Side-chain replacements in a nanobody designed against Immunity protein 50

The target was Immunity protein 50 from Flavobacteriales, or possibly one domain of it, with the sequence: MSETIVKPVIVKELLESLQIKMEEERQVIVHCCFPASPFFGNFIRIWQSTYLFDNQSEHQSKLIHAENITIYPDWTPVPFMRDFWFTLVFSGLPKDCESFDLKEVIPEEGGFFVESIKRNSSDIYRVKISESY

The site consisted mostly of loops, rich in aromatic and acidic residues. The starting binder was a nanobody of 118 residues, numbered sequentially like the target: ELQLVESGGGLVQAGGSLTVSCAASGRTISTYSMGWSRQAPGKERELVAVIERDGSTLYADTVKGRFTISRDNAKNTLYLQMNSLKPEDTAMYYCAALHPSTLRARYWGQGTQVTVSG

Structure prediction before any mutation:
């Protein structure tokens, strides 16, 4: 056995690195429901400073795209007495993330805050975002 | 806890003017989007004016050009100046602190009655 076989050490370590990168780059899709209400608030918007906060680490997933909703400061009118759906796309969550929070980080009191969303296998979620009475 | 108390309502002739006020306590209003809503008997509650933390304003079409919302952060007080009042402006007027991304009320007062006669 005289030939030097270059083991694909690159393959194992590279595969582990690629798997971690692929998991972090897999986008997280959150379908948000703004329920119909007879009270105030026939408008909606989202601040670009909206994140998913991993509850198992200090990781923060950034808002990449907002579909069917405008970004602050512009307002989106919502139909009277109808549920309104919009979609947020975030950068990926770590492999070990078991739960996360969705939060608008804004200079006002309030903002969207959905606590303890359980991690699923698809990273596609449906959440209700209105405040309860 | 933010508490809101409205005042300044009353009876006024059509075409007249009235200012209603909302005194806030417990927290400052400077970090909130604030608004006025109204509800007439047998009607749904209507958001009529909003002032955001940055001073931007929104008005319902039914009051635009006649009503002016303002706030005095030093006095922790919200105002609604109502001019050219019409009988259809008759309602209970409520002050509210609003969710900055949905305009749904988070805190609200007991209301002050405005009655426009004639």
């Amino acid at each position: 056995m005289s030939e030097t076989i270059v083991k694909p050490v690159i393959v194992k370590e590279l595969l582990e690195s690629l798997q971690i990168k692929m998991e972090e780059e897999r986008q997280v899709i959150v379908h948000c429901c703004f329920p119909a209400s007879p009270f105030f608030g026939n408008f909606i918007r989202i601040w670009q400073s909206t994140y998913l906060f991993d509850n198992q680490s200090e990781h923060q997933s950034k808002l990449i795209h907002a579909e069917n909703i405008t970004i602050y400061p512009d307002w989106t009118p919502v139909p009277f007495m109808r549920d309104f759906w919009f979609t947020l796309v975030f950068s990926g969550l770590p492999k070990d993330c078991e739960s996360f929070d969705l939060k608008e980080v804004i200079p006002e009191e309030g903002g969207f805050f959905v606590e303890s969303i359980k991690r699923n296998s698809s990273d596609i979620y449906r959440v209700k975002i209105s405040e309860s009475y | 806890e933010l508490q809101l108390v409205e005042s300044g309502g009353g009876l006024v002739q059509a075409g007249g003017s009235l200012t209603v006020s909302c005194a806030a306590s417990g927290r400052t209003i400077s970090t909130y989007s604030m608004g006025w809503s109204r509800q007439a008997p047998g009607k749904e509650r209507e958001l009529v004016a909003v002032i955001e933390r940055d001073g931007s304003t929104l008005y319902a079409d039914t009051v635009k050009g006649r009503f002016t919302i303002s706030r005095d952060n030093a006095k922790n007080t919200l105002y609604l100046q109502m001019n050219s009042l019409k009988p259809e402006d008759t309602a209970m007027y409520y002050c509210a602190a609003l969710h900055p991304s949905t305009l749904r009320a988070r805190y609200w007062g007991q209301g002050t009655q405005v009655t426009v006669s004639g």

All structures and binding effects described here were predicted by computation, and none was measured. In the starting model, the binder's CDR3 loop lay against target Phe34, Arg45 and Phe112. CDR1 met target Glu108 and Glu109, CDR2 reached target Arg45, Tyr72 and Trp75, and framework residues covered target Phe40. Each variant was made from and compared with the template, meaning the best design so far.

With E52V/L58E/H99F, the modelled interface deteriorated sharply. In the template, binder Glu52 formed a salt bridge with target Arg45, binder Leu58 rested on target Trp75, and binder His99 hydrogen-bonded to the backbone of target Gly111. Valine and phenylalanine could not supply those polar bonds, but the variant had no reliable placement and no single cause could be identified.

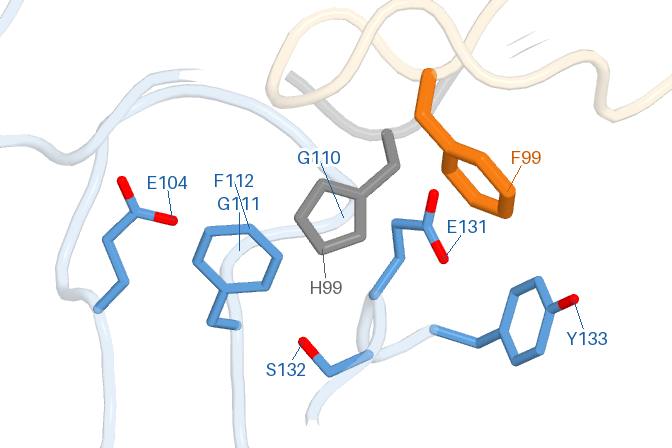
H99F is shown near target Gly111, Phe112 and Glu131, with the old side chain gray, the new one orange and target residues blue. Throughout, dashed lines are the polar contacts of just the one model drawn; the text goes by what most predictions agree on, which may be fewer bonds.

S101Y/L103H caused a large deterioration and left the binding mode uncertain. Binder Ser101 had paired backbones with target Arg45 and hydrogen-bonded to target Glu104, while binder Leu103 lay against target Phe43 and Trp75. Tyrosine may have crowded the serine's position, and histidine may have been too polar for the leucine's.

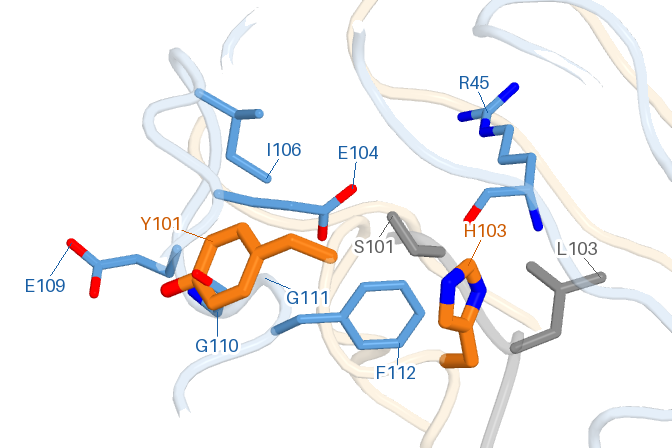
S101Y/L103H is laid onto the template's pose beside target Arg45, Glu104 and Phe112.

L58I/R106G left the modelled interface essentially unchanged. Binder Ile58 only grazed target Trp75, and binder position 106 was peripheral as either arginine or glycine. Gains and losses elsewhere in CDR3 and the framework appeared to balance, and the template was retained.

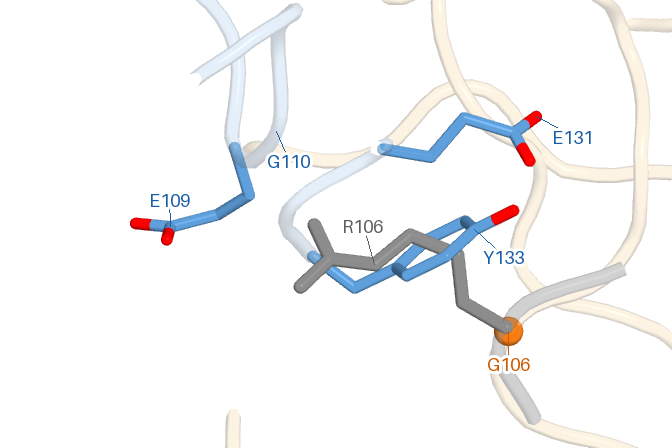
R106G is shown with target Glu109 and Tyr133.

The modelled interface deteriorated with L58I/S101L, and no dependable pose emerged. Because L58I had been tolerated in the preceding variant, suspicion fell on binder Leu101, which was bulkier than serine and had no hydroxyl to offer target Glu104.

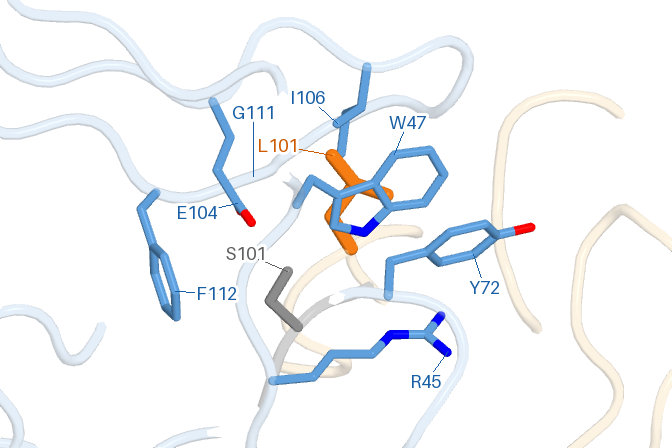
S101L is superimposed on the template's pose near target Arg45, Trp47 and Glu104.

S101F/R104E produced a severe deterioration, with no reliable placement. Phenylalanine removed the hydroxyl of binder Ser101. Binder Arg104 had contacted target Phe34 and Ser37 and bonded to the backbone of target Pro35, and glutamate there brought negative charge toward an acidic site. Either replacement could have been responsible.

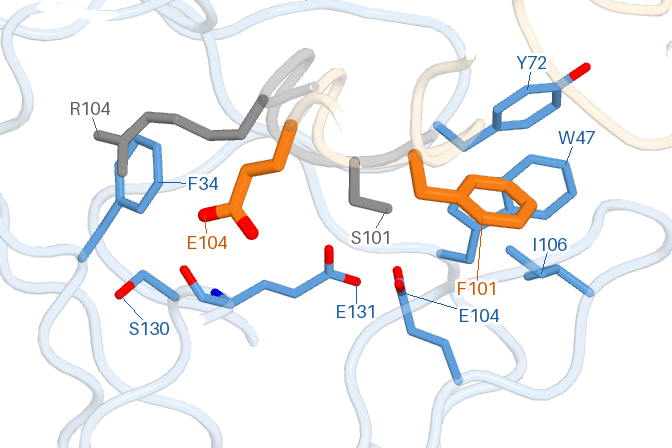
S101F/R104E is laid onto the template's pose among target Phe34, Glu104 and Glu131.

R53I/D54N improved the modelled interface, and the variant became the template. Binder Ile53 kept the arginine's contact with target Glu108 and added target Pro107, a suitable nonpolar partner. Binder Asn54 preserved the hydrogen bond to target Tyr72 while removing a negative charge. The two contributions could not be separated. Several framework contacts with target Phe40 disappeared, suggesting that they were dispensable.

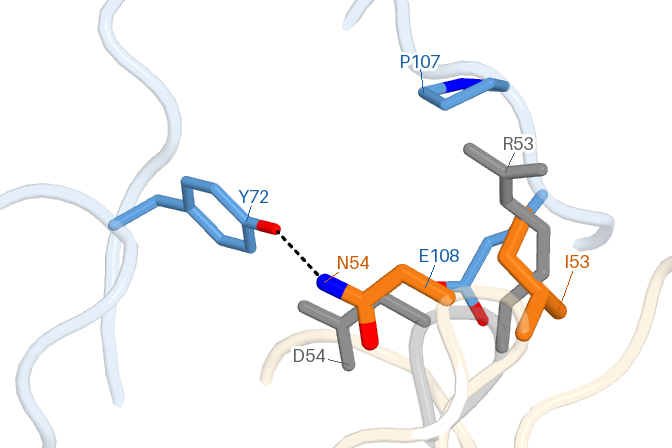
R53I/D54N is shown with target Tyr72, Pro107 and Glu108.

With H99F/R104T/R106K, the modelled interface improved, and all three replacements were carried forward. Binder Phe99 gave up the histidine's bond to target Gly111 and lay along the target's C-terminal Glu131, Ser132 and Tyr133. Binder Lys106 also reached that tyrosine. Binder Thr104 touched target Phe34 and Phe40 but lacked the salt bridge to target Glu131 that arginine made in the preceding template. The backbones of binder Ser101 and Thr102 now bonded to that glutamate, which may have compensated.

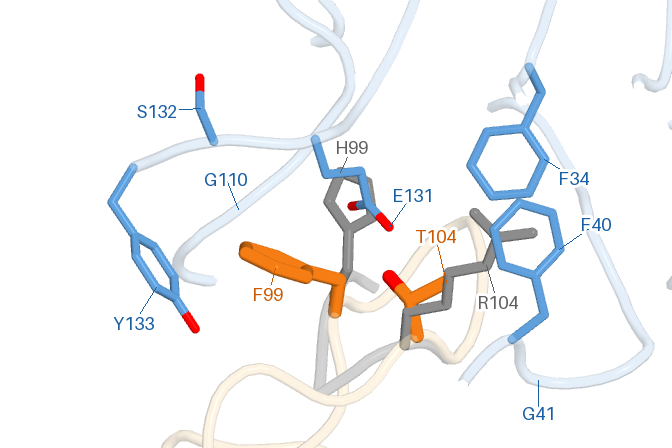
H99F/R104T is shown among target Phe34, Phe40, Glu131 and Tyr133.

R27Y/I53L/P100R made the modelled interface deteriorate greatly, and the binder could not be placed with confidence. Tyrosine could not reproduce the salt bridge from binder Arg27 to target Glu109. Binder Pro100 had nestled among target Ile106, Glu108, Gly110 and Glu131, where a long, flexible arginine may have fitted poorly despite its complementary charge.

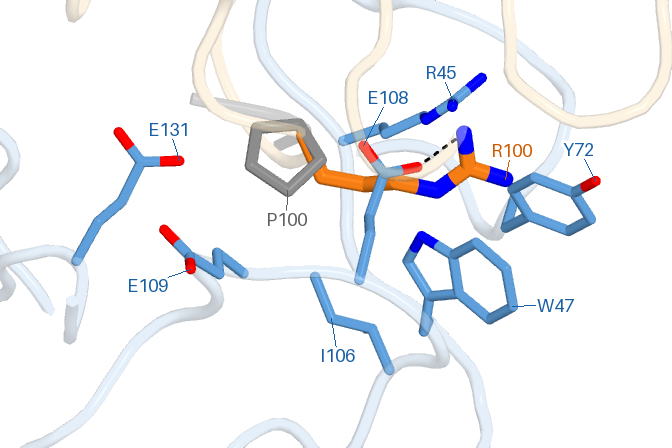
P100R is shown near target Arg45, Ile106 and Glu108.

S33T/I53R made no appreciable difference and was not adopted. Binder Thr33 hydrogen-bonded to target Glu108, which serine only brushed in this template, and binder Arg53 contacted target Pro107 as well as Glu108. Binder Ser101 lost its contacts with target Glu131, possibly offsetting those gains.

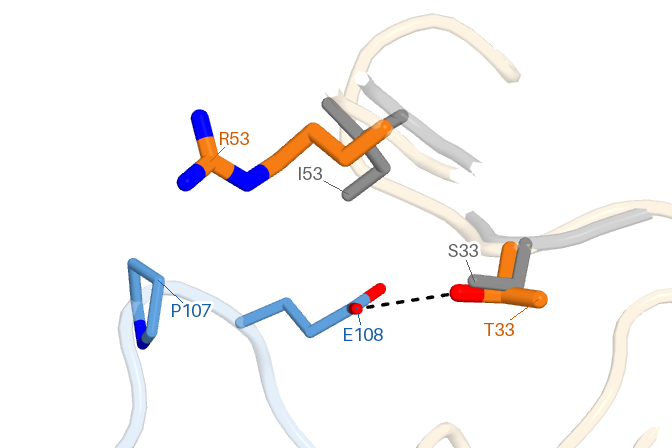
S33T/I53R is shown beside target Pro107 and Glu108.

F99Y/K106A brought an improvement and gave the next template. Binder Tyr99 stayed against target Glu131, Ser132 and Tyr133, and binder Ala106 still touched the last of these, so that contact needed no long side chain. CDR1 also engaged: binder Thr31 paired backbones with target Glu109, and binder Tyr32 met target Glu109 and Tyr133. The replacements together may have let the loops settle around the target's C-terminus.

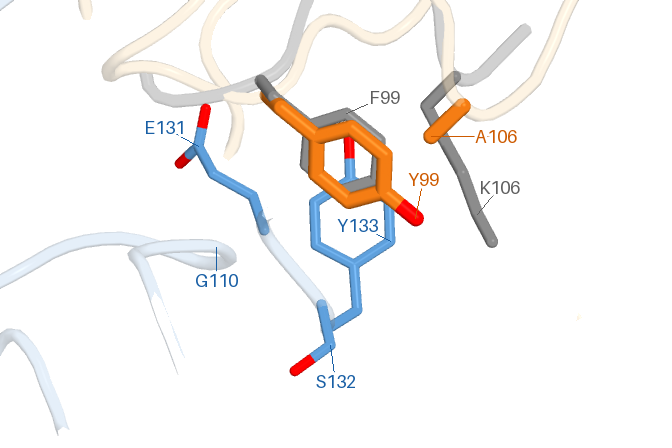
F99Y/K106A is shown with target Glu131, Ser132 and Tyr133.

A large deterioration followed I53R/L98Y. Binder Arg53 added a hydrogen bond to the backbone of target Pro107, and binder Tyr98 kept the leucine's backbone bond to target Tyr133. The contacts did not explain the result.

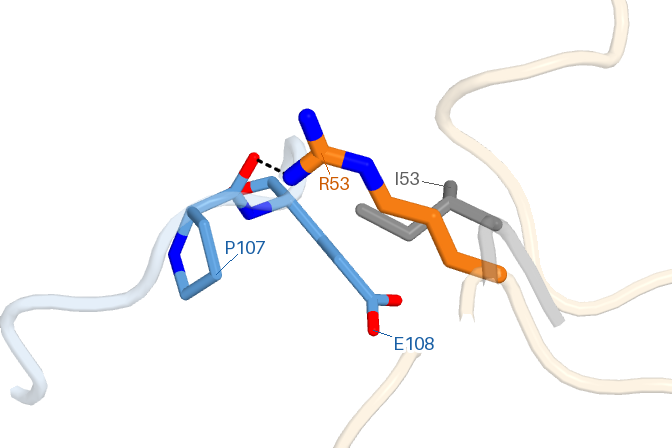
I53R is shown next to target Pro107 and Glu108.

With I53F/T104N, the modelled interface held steady and the template stayed in place. Binder Phe53 contacted target Pro107 in addition to Glu108, while binder Asn104, like threonine, only skimmed the surface around target Phe34 and Ser37. Both positions appeared to allow some variation.

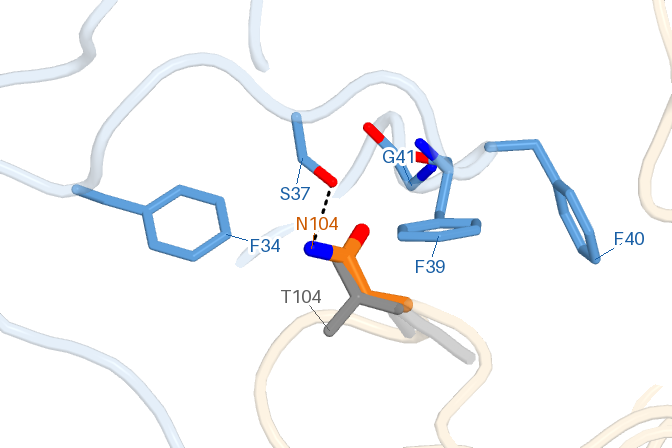
T104N is shown near target Phe34, Ser37 and Phe40.

The modelled interface deteriorated markedly with L98Y/Y99S. Binder Ser99 hydrogen-bonded to target Glu131 but lost the ring's contact with target Ser132. Binder Tyr98 made no stable contact, and binder Tyr107 left target Tyr133. A looser hold on the target's C-terminus was a plausible cause, though it could not be assigned to one replacement.

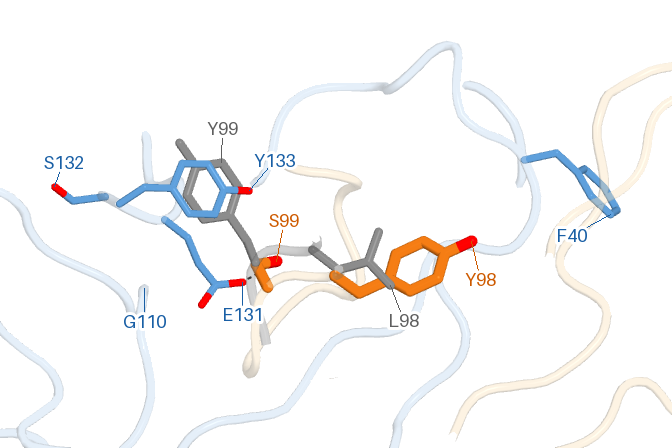
L98Y/Y99S is shown with target Phe40, Glu131, Ser132 and Tyr133.

A96Y/L98W/T102F led to a steep deterioration and a shifted pose. Binder Tyr96, like alanine, found no stable partner, and binder Trp98 met target Trp75 instead of Tyr133. Binder Phe102 retained hydrophobic contacts with target Phe34, Ile44 and Phe112 but lost the threonine's hydrogen bonds to target Glu131. CDR1 contacts with target Glu109 and Tyr133 also vanished, suggesting that the combined bulk displaced the binder.

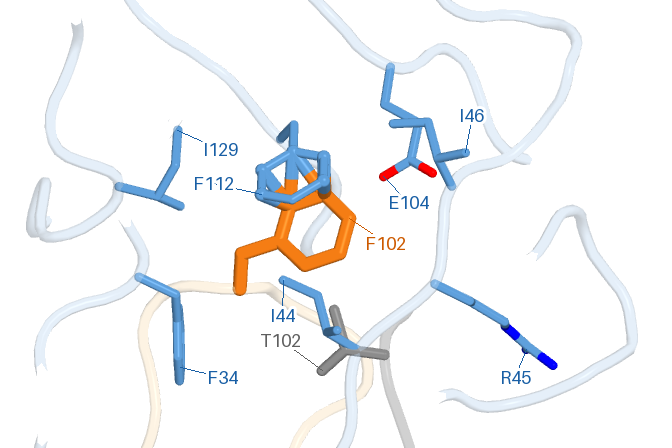
T102F is shown among target Phe34, Ile44 and Phe112, with the old binder laid onto the new pose.

With I53R/Y99F, the modelled interface deteriorated strongly. Binder Arg53 bonded to the backbone of target Pro107, but binder Phe99 kept only target Glu131 of the tyrosine's partners, and CDR1 lost contacts with target Glu109 and Tyr133. The hydroxyl may have helped position the loops, although an effect of the arginine could not be excluded.

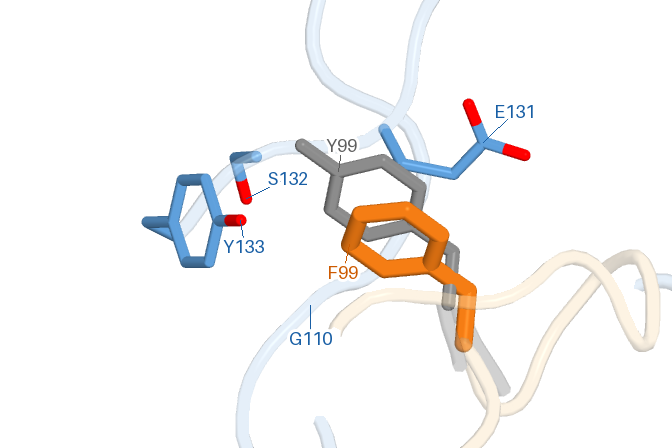
Y99F is shown beside target Glu131, Ser132 and Tyr133.

T31L/Y99F/T104R caused the modelled interface to deteriorate. Binder Leu31 preserved the backbone pairing with target Glu109, and binder Arg104 gained a salt bridge to target Glu131. However, binder Phe99 again lost target Ser132 and Tyr133, and the backbone bonds from binder Leu98 and Ser101 to the target's C-terminal residues disappeared. The salt bridge apparently did not make up for those losses.

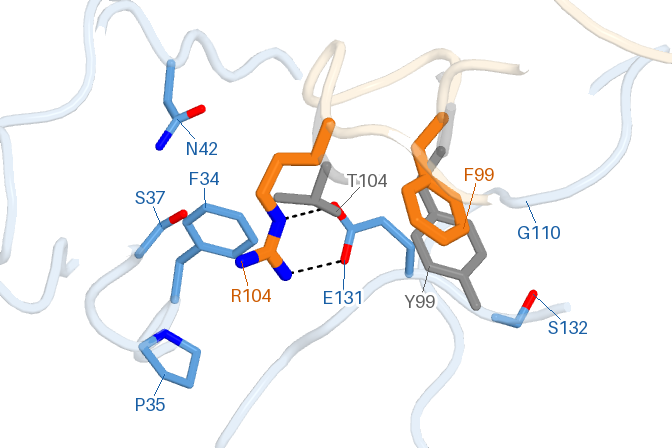
Y99F/T104R is shown with target Phe34, Glu131 and Ser132.

S101T/T102S resulted in a large deterioration. Binder Thr101 still paired backbones with target Arg45 but lost the hydrogen bond to target Glu104. Binder Ser102 no longer reached target Ile44 or Phe112, and CDR1 lost bonds to target Glu108 and Glu109. Adding a methyl group at one position while removing one from the next seemed enough to upset a close fit.

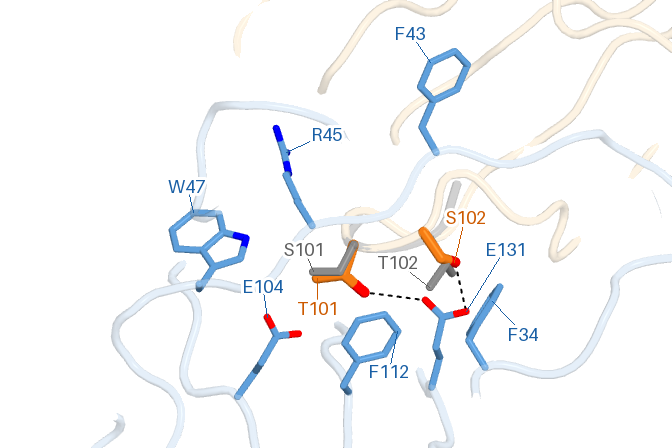
S101T/T102S is shown among target Arg45, Glu104, Phe112 and Glu131.

The best design overall came from the F99Y/K106A variant and differed from the start by R53I/D54N/H99Y/R104T/R106A. Its modelled interface was greatly improved and was predicted with confidence. Its sequence was: ELQLVESGGGLVQAGGSLTVSCAASGRTISTYSMGWSRQAPGKERELVAVIEINGSTLYADTVKGRFTISRDNAKNTLYLQMNSLKPEDTAMYYCAALYPSTLTAAYWGQGTQVTVSG

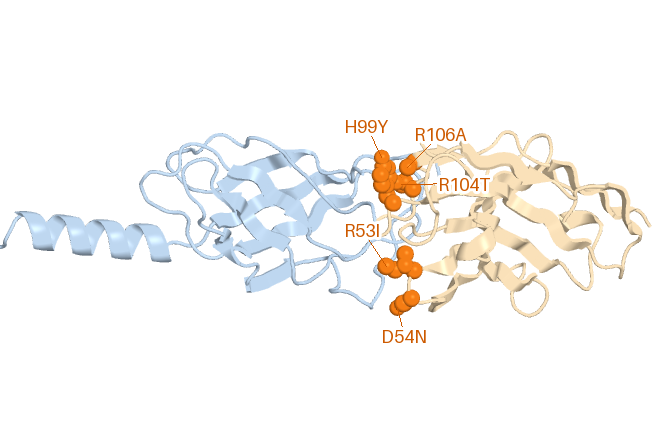
The final complex is shown with the target pale blue, the binder pale orange and the side chains differing from the start as orange spheres.

Taken together, the predictions favored a closely fitting CDR3. At its center were binder Pro100 against target Ile106, a small hydroxyl-bearing Ser101 bonded to target Arg45 and Glu104, and a branched Thr102 that combined nonpolar packing with bonds to target Glu131. Binder Leu103 supplied a hydrophobic partner for target Phe43 and Trp75. Around target Tyr133, the preferred binder combination was Leu98, an aromatic Tyr99 and a small Ala106, supported by Tyr32 and Tyr107. Outside CDR3, the favored design kept CDR1 hydrogen bonds to target Glu108 and Glu109, an acidic binder Glu52 opposite target Arg45, and a nonpolar residue at binder position 53.

The predictions disfavored variants that enlarged binder Ser101, replaced Pro100 or Thr102, put an aromatic residue at position 98, or gave up Tyr99, although each of these was tested only alongside other replacements. Adding arginine near the target's glutamates brought no dependable predicted benefit, and preserving shape and backbone hydrogen bonds appeared to matter more.